# Mutating a helical minibinder against a MarR family regulator

The target is a transcriptional regulator of the MarR family, a group of winged-helix DNA-binding proteins.

Target sequence: MTTTSDPTAPGPEAPGTDAPGTDAPGTAAPAVAEGTRWLTAEQQRWWRAYLLGTAALQDALNRQLDADADISLSEYEILVRLSEAPRRTVRMSELAASVMHSRSRLTHTVSRMERRGLVERRACEDDGRGINCTLTPAGFDLLDRTAPGHVGAVRTHLVDLLSDEDFRVLGRVMERIAEGPRED

The binder has 70 residues, forming two helices joined by a loop.

Starting binder sequence: NEELLRELRRLKRRIRRNQRIIRRYERQLAASGGRDDDVREKWDVAQDRQDALKAIYAGTLMHYLWERRQ

Predicted structure:
Amino acid sequence: MTTTSDPTAPGPEAPGTDAPGTDAPGTAAPAVAEGTRWLTAEQQRWWRAYLLGTAALQDALNRQLDADADISLSEYEILVRLSEAPRRTVRMSELAASVMHSRSRLTHTVSRMERRGLVERRACEDDGRGINCTLTPAGFDLLDRTAPGHVGAVRTHLVDLLSDEDFRVLGRVMERIAEGPRED
Amino acid sequence: NEELLRELRRLKRRIRRNQRIIRRYERQLAASGGRDDDVREKWDVAQDRQDALKAIYAGTLMHYLWERRQ
């Protein structure tokens, strides 16, 4: 076993050199790769802010939906996606991609929604192996009743915290991120 | 940096607390043979929170290590 997980601490005369992480095996600390374009201190602050803010928002919205309608944010997003689709129907594979969940996770969530009468699944007519998920009238009613309170939560936890200009900039930035790296 | 270390300690406590919640749901699921879809959904939400907390912890740790190199 390599026991060099503790870097050799420098003597009193060499501050800042007491933890050479790149030659110390066995620790969980991230290795520093030569040539890495590290984030600047300011970029790291904003990166952490992004992580904290998105987590806080998601947590607040889940709490609101749980309290108001006994559904998760994931379930709400499924209701919305189905409500916007032609015939309120989406293939399960497309739904999984749309809400960014594994097929297994989506199947469990949809099973719960189906038990509650919010959606129903049926074999695709033109593809005997595909499965469609359809929003029921009860599912639409739940979405319709829940949407005003959810909009209120989105205002409380995001929109009303920001100036109009800041929200516009956030929207523009998030659209660019969703587009992804440019292909050159 | 003392502030980043305090934040790391807070995050680790939150991660441990949420992990206990996850394990509680896992025991409930095992008792039902995986059939309790109400518990499954809550387990998924708790897993999402765990992923988010771990991402924040990783970013905070990276920031702390970067500062030590300065």

The site is mostly helical. At one end, target R105, R112 and R115 form a basic patch. Further along lie the acidic D59 and D66, the hydrophobic L51 and L52, and then R48 and Q44. The binder lays helix 2 across this surface, while helix 1 reaches target R48.

Every structure and outcome here is a computational prediction, untested by experiment. Each variant is made from, and compared with, the best design so far, called the parent.

## 1. D to T at position 37

Binder D37, at the start of helix 2, lies against target R112 and R115 and forms a salt bridge with R115. With threonine here, predicted affinity is essentially unchanged, and the parent stays.

T37 still rests on R112, but the R115 contacts disappear as the binder shifts. That salt bridge seems dispensable, perhaps because binder D38 also pairs with these arginines.

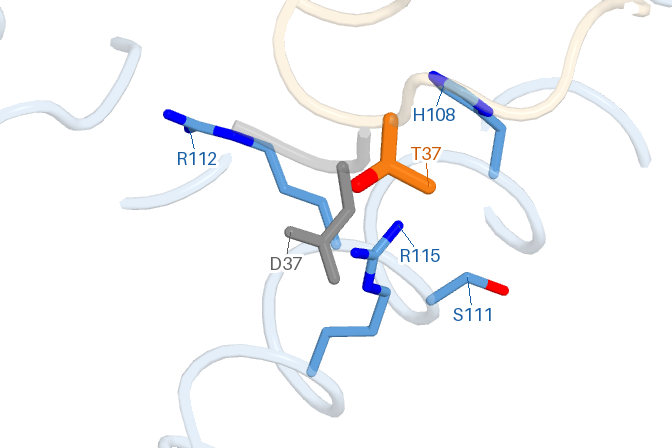
D to T at position 37, with the old side chain gray, the new one orange, and target H108, S111, R112 and R115 blue. Dashes in these pictures mark polar contacts in a single prediction; the text goes by what most predictions agree on, which may be fewer bonds.

## 2. L to I at position 4 and R to K at position 69

Binder L4, in helix 1, grazes target R48, while R69, at the end of helix 2, has no lasting contact. The variant is predicted to bind worse and is dropped.

Neither new residue holds on to the target. The binder moves, bringing its V45 against target N62 and costing its H63 the packing against target R48. That loss may matter, but the effects of the two mutations cannot be separated.

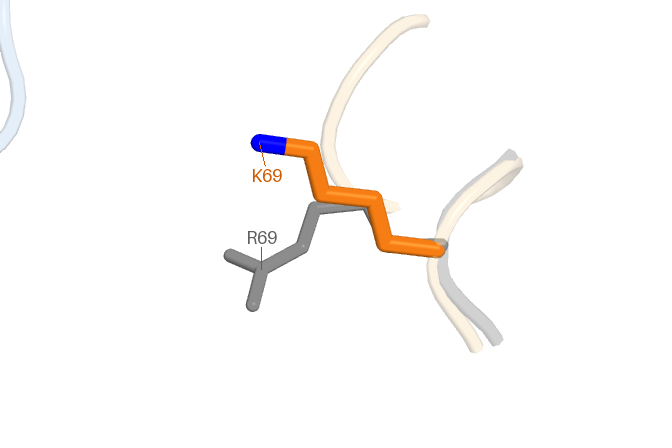
R to K at position 69, with the old binder overlaid on the new pose and no target residue near enough to draw.

## 3. M to Q at position 62 and R to S at position 69

Late in helix 2, binder M62 brushes target W38 and Q44, and R69 has no stable partner. This pair is superior by the score, and both mutations enter the parent.

Q62 only skims Q44, and S69 stays free. Binder V45 settles against target N62, but it does so in variant 2 as well. The contacts neither explain the gain nor show which mutation supplies it.

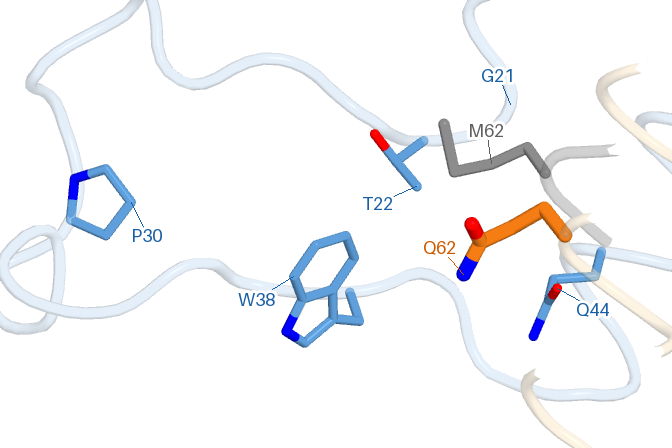
M to Q at position 62, with target G21, T22, P30, W38 and Q44.

## 4. D to H at position 44

Binder D44, in helix 2, rests against target R105 and forms a salt bridge with it. Predicted affinity is higher with histidine, so H44 is carried forward.

H44 lies against R105 without the salt bridge, and in the adjusted pose binder W66 leaves target Q44. A histidine ring can sit well against arginine's flat guanidinium group. Since binder D48 already offers R105 a negative charge, a ring may be more useful here than another acid.

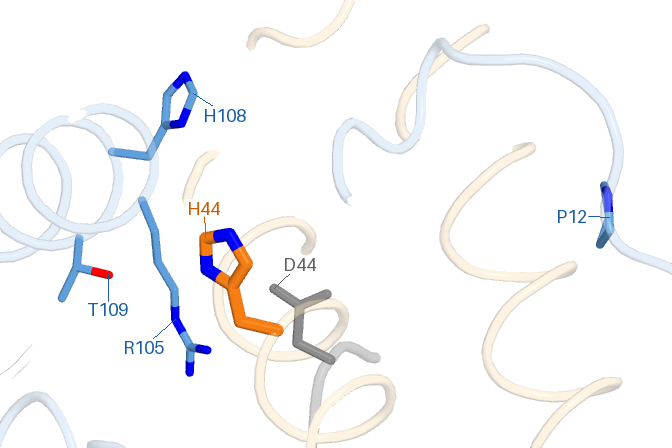
D to H at position 44, with target P12, R105, H108 and T109.

## 5. D to R at position 37

In the parent, D37 still contacts target R112 and pairs with R115. The arginine variant is predicted to bind worse, and D37 remains.

R37 lies along target S111, R112 and R115 and hydrogen bonds to S111, but it puts a positive charge beside R115. Neutral threonine is tolerated in variant 1, so repulsion is a likelier cause than the missing salt bridge.

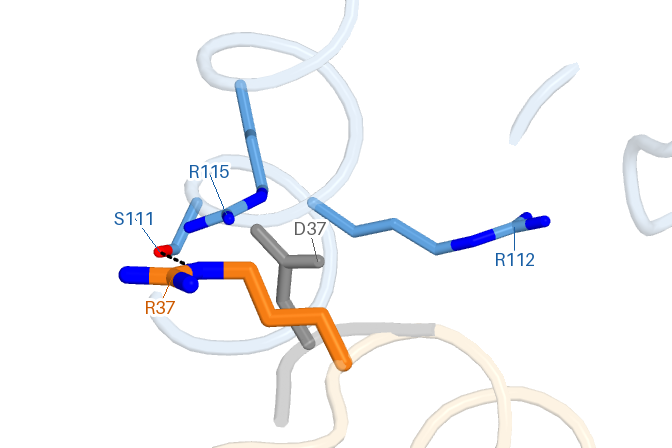
D to R at position 37, with target S111, R112 and R115.

## 6. D to G at position 48

Binder D48, in helix 2, makes a salt bridge with target R105. Predicted affinity is much lower with glycine, and the mutation is discarded.

G48 has no stable contact, and as the binder shifts, its H63 stops packing against target R48. Removing the acid that pairs with R105 is probably costly, and glycine's flexibility may also weaken the helix.

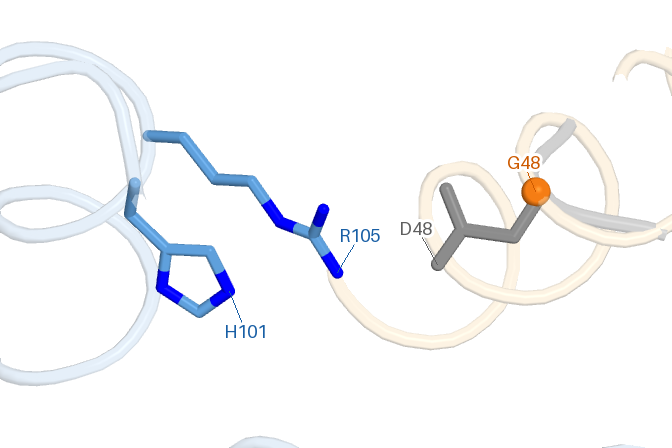
D to G at position 48, with target H101 and R105.

## 7. A to Q at position 52

Binder A52, midway along helix 2, only just reaches target A55. Glutamine comes out about level by the score, so the parent keeps alanine.

Q52 sits against A55 and hydrogen bonds to target Q58. These additions may merely repay the cost of ordering a flexible side chain and stripping water from it.

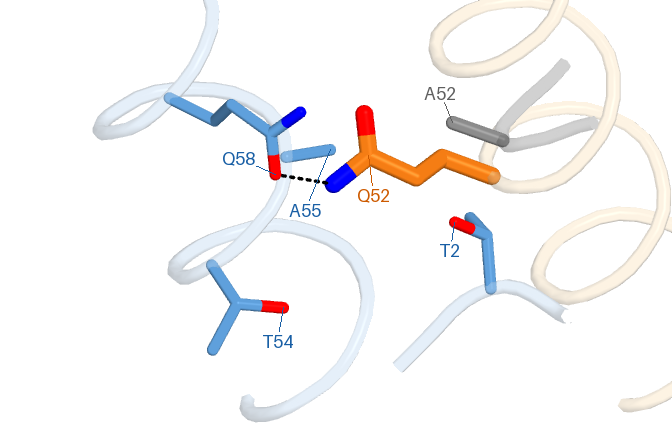
A to Q at position 52, with target T2, T54, A55 and Q58.

## 8. K to E at position 12

Binder K12, in helix 1, lightly contacts T17 and D23 in the target's N-terminal tail. Reversing the charge leaves predicted affinity about the same, and K12 stays.

E12 finds no lasting partner. The tail, rich in proline, alanine and threonine, is probably flexible, so glancing contacts with it may be worth little.

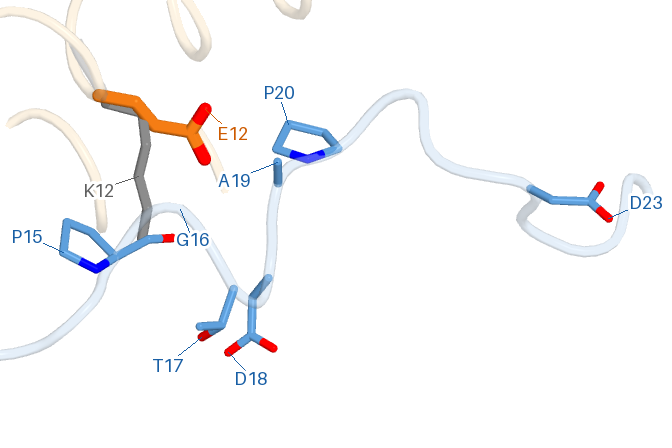
K to E at position 12, with target P15 through P20 and D23.

## 9. D to Q at position 48

Binder D48, the salt-bridge partner of target R105, now becomes a neutral amide. The variant is predicted to bind far worse and is set aside.

Q48 turns to target Q58, lying against it and forming a hydrogen bond, and the salt bridge is gone. Glutamine suits helices, so backbone flexibility cannot explain both this result and variant 6. The shared loss of a negative charge at R105 is the likely cause.

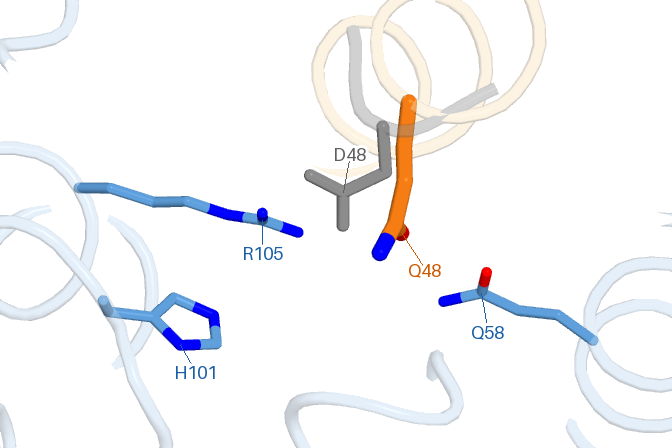
D to Q at position 48, with target Q58, H101 and R105.

## 10. R to H at position 23

Binder R23, in helix 1, has a marginal contact with target A14. Histidine makes no appreciable difference to predicted affinity and is not kept.

H23 has no persistent contact, again suggesting that a light touch on the tail contributes little.

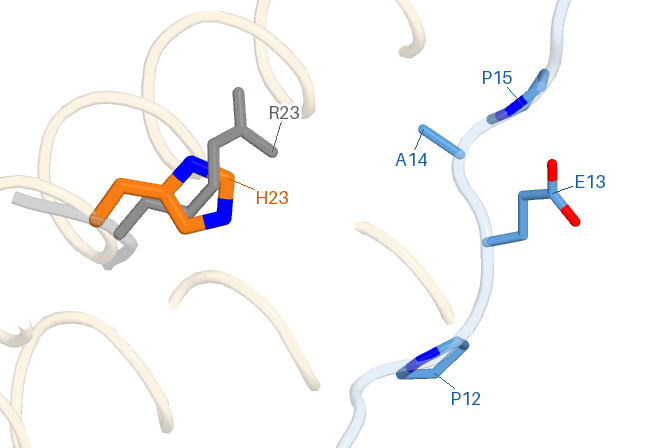
R to H at position 23, with target P12, E13, A14 and P15.

## 11. A to L at position 52

The small binder A52 grazes target A55. Leucine is inferior by the score, so alanine remains.

L52 presses against target T54 and A55, and the pose changes. Size alone is an unlikely explanation, because glutamine is tolerated. A branched, nonpolar side chain may fit less easily here, and it cannot hydrogen bond to nearby target Q58.

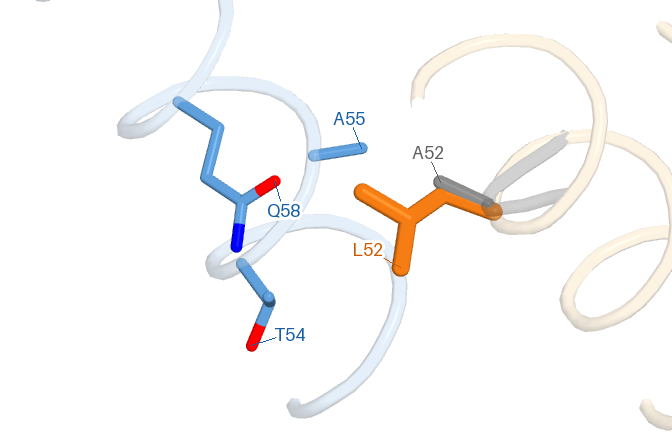
A to L at position 52, with the old binder overlaid on the new pose beside target T54, A55 and Q58.

## 12. D to N at position 51 and K to L at position 54

In helix 2, binder D51 brushes target T2, and K54 has no regular partner. The variant is predicted to bind about as well as the parent, and neither mutation is retained.

N51 makes no stable contact, L54 just reaches target P15, and the pose holds. Trading faint contacts along the tail appears to change little.

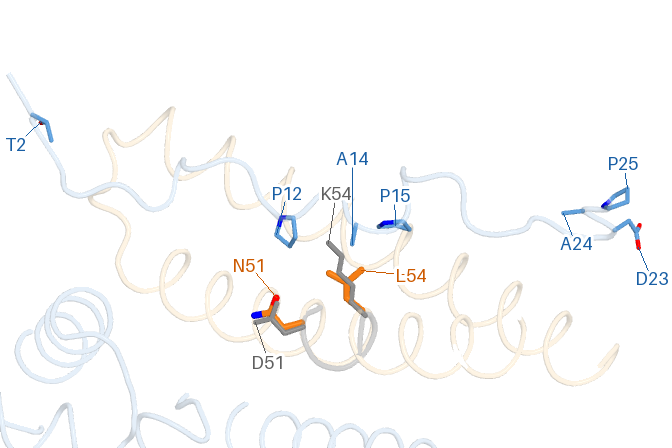
D to N at position 51 and K to L at position 54, with target residues including T2, P15 and P25.

## 13. G to A at position 59

Binder G59 sits within helix 2, in slight contact with target R48. With alanine the design is predicted to bind better, and it becomes the parent.

A59 lightly touches target W47, R48 and L51. Its methyl group may fill a small gap against this partly nonpolar surface. Alanine also favors a helix far more than glycine does, and either effect could account for the gain.

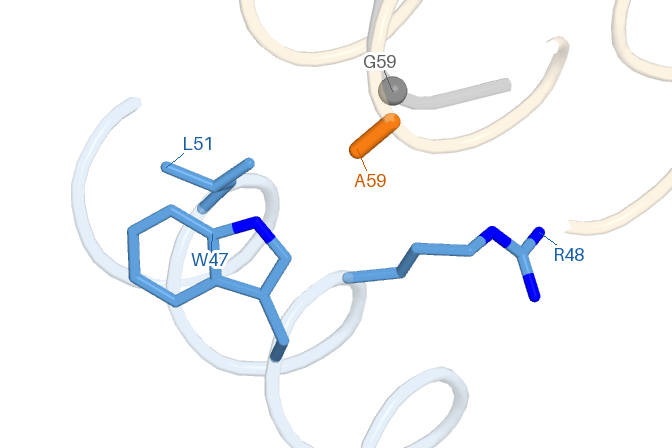
G to A at position 59, with target W47, R48 and L51.

## 14. E to D at position 7 and Y to H at position 57

Binder E7, in helix 1, forms a salt bridge with target R48, and Y57, in helix 2, rests on target P25. Predicted affinity scarcely moves, and the parent is unchanged.

D7 keeps the salt bridge despite its shorter reach, while H57 loses P25. Unless the two effects cancel, either acid serves and the proline contact is expendable.

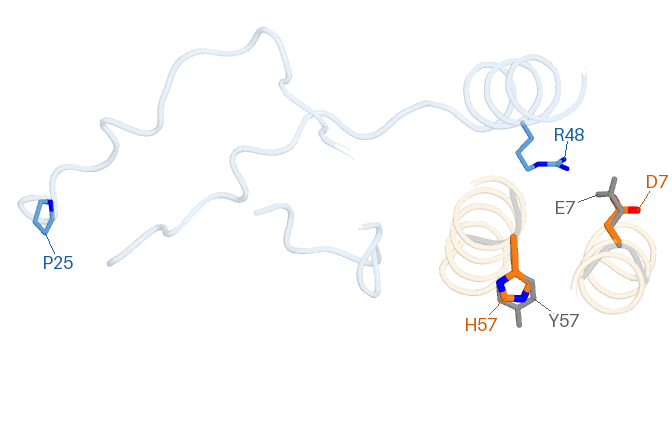
E to D at position 7 and Y to H at position 57, with target P25 and R48.

## 15. R to E at position 35

Binder R35 lies in the loop between the helices, without a sustained target contact. The variant roughly ties with the parent by the score and is not adopted.

E35 is equally unengaged, which probably explains why its charge matters so little.

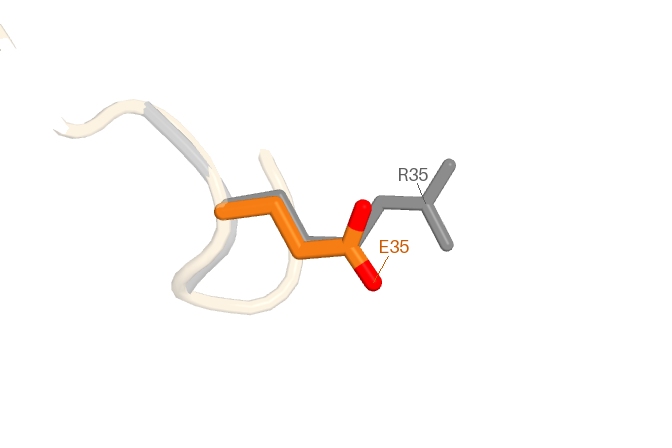
R to E at position 35, with the old binder overlaid on the new pose and no target residue within drawing range.

## 16. D to S at position 51

In the current parent, D51 of helix 2 skims target A9. Predicted affinity is similar with serine, so D51 stays.

S51 has no lasting contact. Together with variant 12, this suggests that position 51 does not need an acid, although it lies only a helical turn from D48.

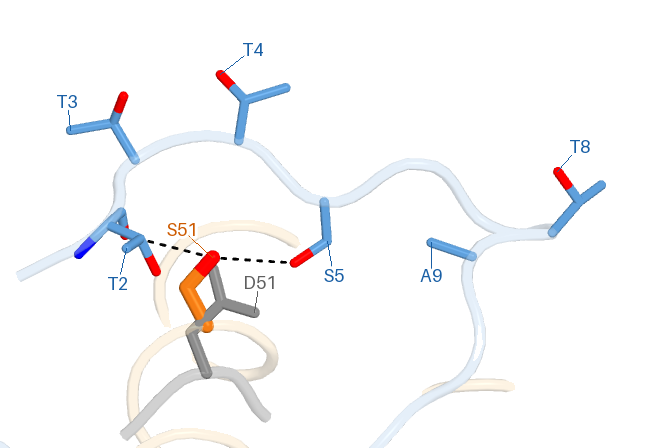
D to S at position 51, with target T2, T3, T4, S5, T8 and A9.

## The final design and what the target wants

The best design is variant 13, which combines D to H at position 44, G to A at position 59, M to Q at position 62 and R to S at position 69. It is predicted to bind far better than the starting binder, and its interface is modelled with confidence.

Final binder sequence: NEELLRELRRLKRRIRRNQRIIRRYERQLAASGGRDDDVREKWHVAQDRQDALKAIYAATLQHYLWERSQ

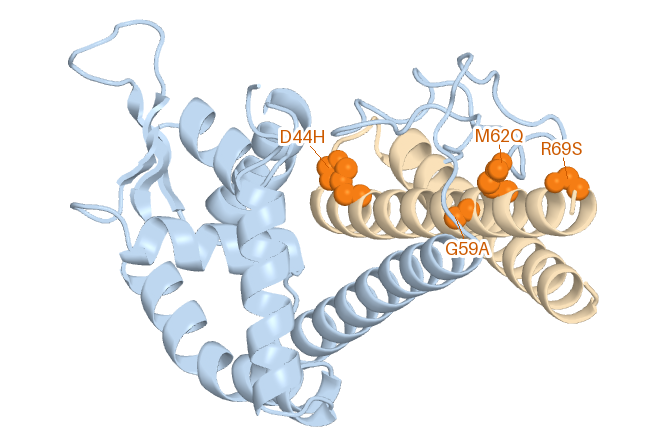
The whole final complex, with the target pale blue, the binder pale orange and side chains that differ from the start as orange spheres.

The predictions favor a long helix whose charges complement the site. The clearest preference is for an acid at binder position 48, facing target R105, and next to it histidine is preferred over aspartate at position 44. Position 37, facing target R112 and R115, accepts aspartate or neutral threonine. Alanine is favored over glycine at 59, and position 52 takes alanine or glutamine. Q62 and S69 are supported only as a pair.

Other parts of the modelled interface are never mutated on their own, so their importance is less certain. Binder D38 pairs with target R112 and R115, binder K42 with target D66, binder R49 with target D59, and binder E7 with target R48. Binder E41 hydrogen bonds to target S72 and T109, and binder T60 and H63 to target R48. Binder I56 supplies a hydrophobic side chain for target L51 and L52.

The predictions argue against removing the charge at position 48, placing a positive charge at 37, or putting leucine at 52. The mutations tried in the binder's loop and facing the target's tail bring no predicted gain.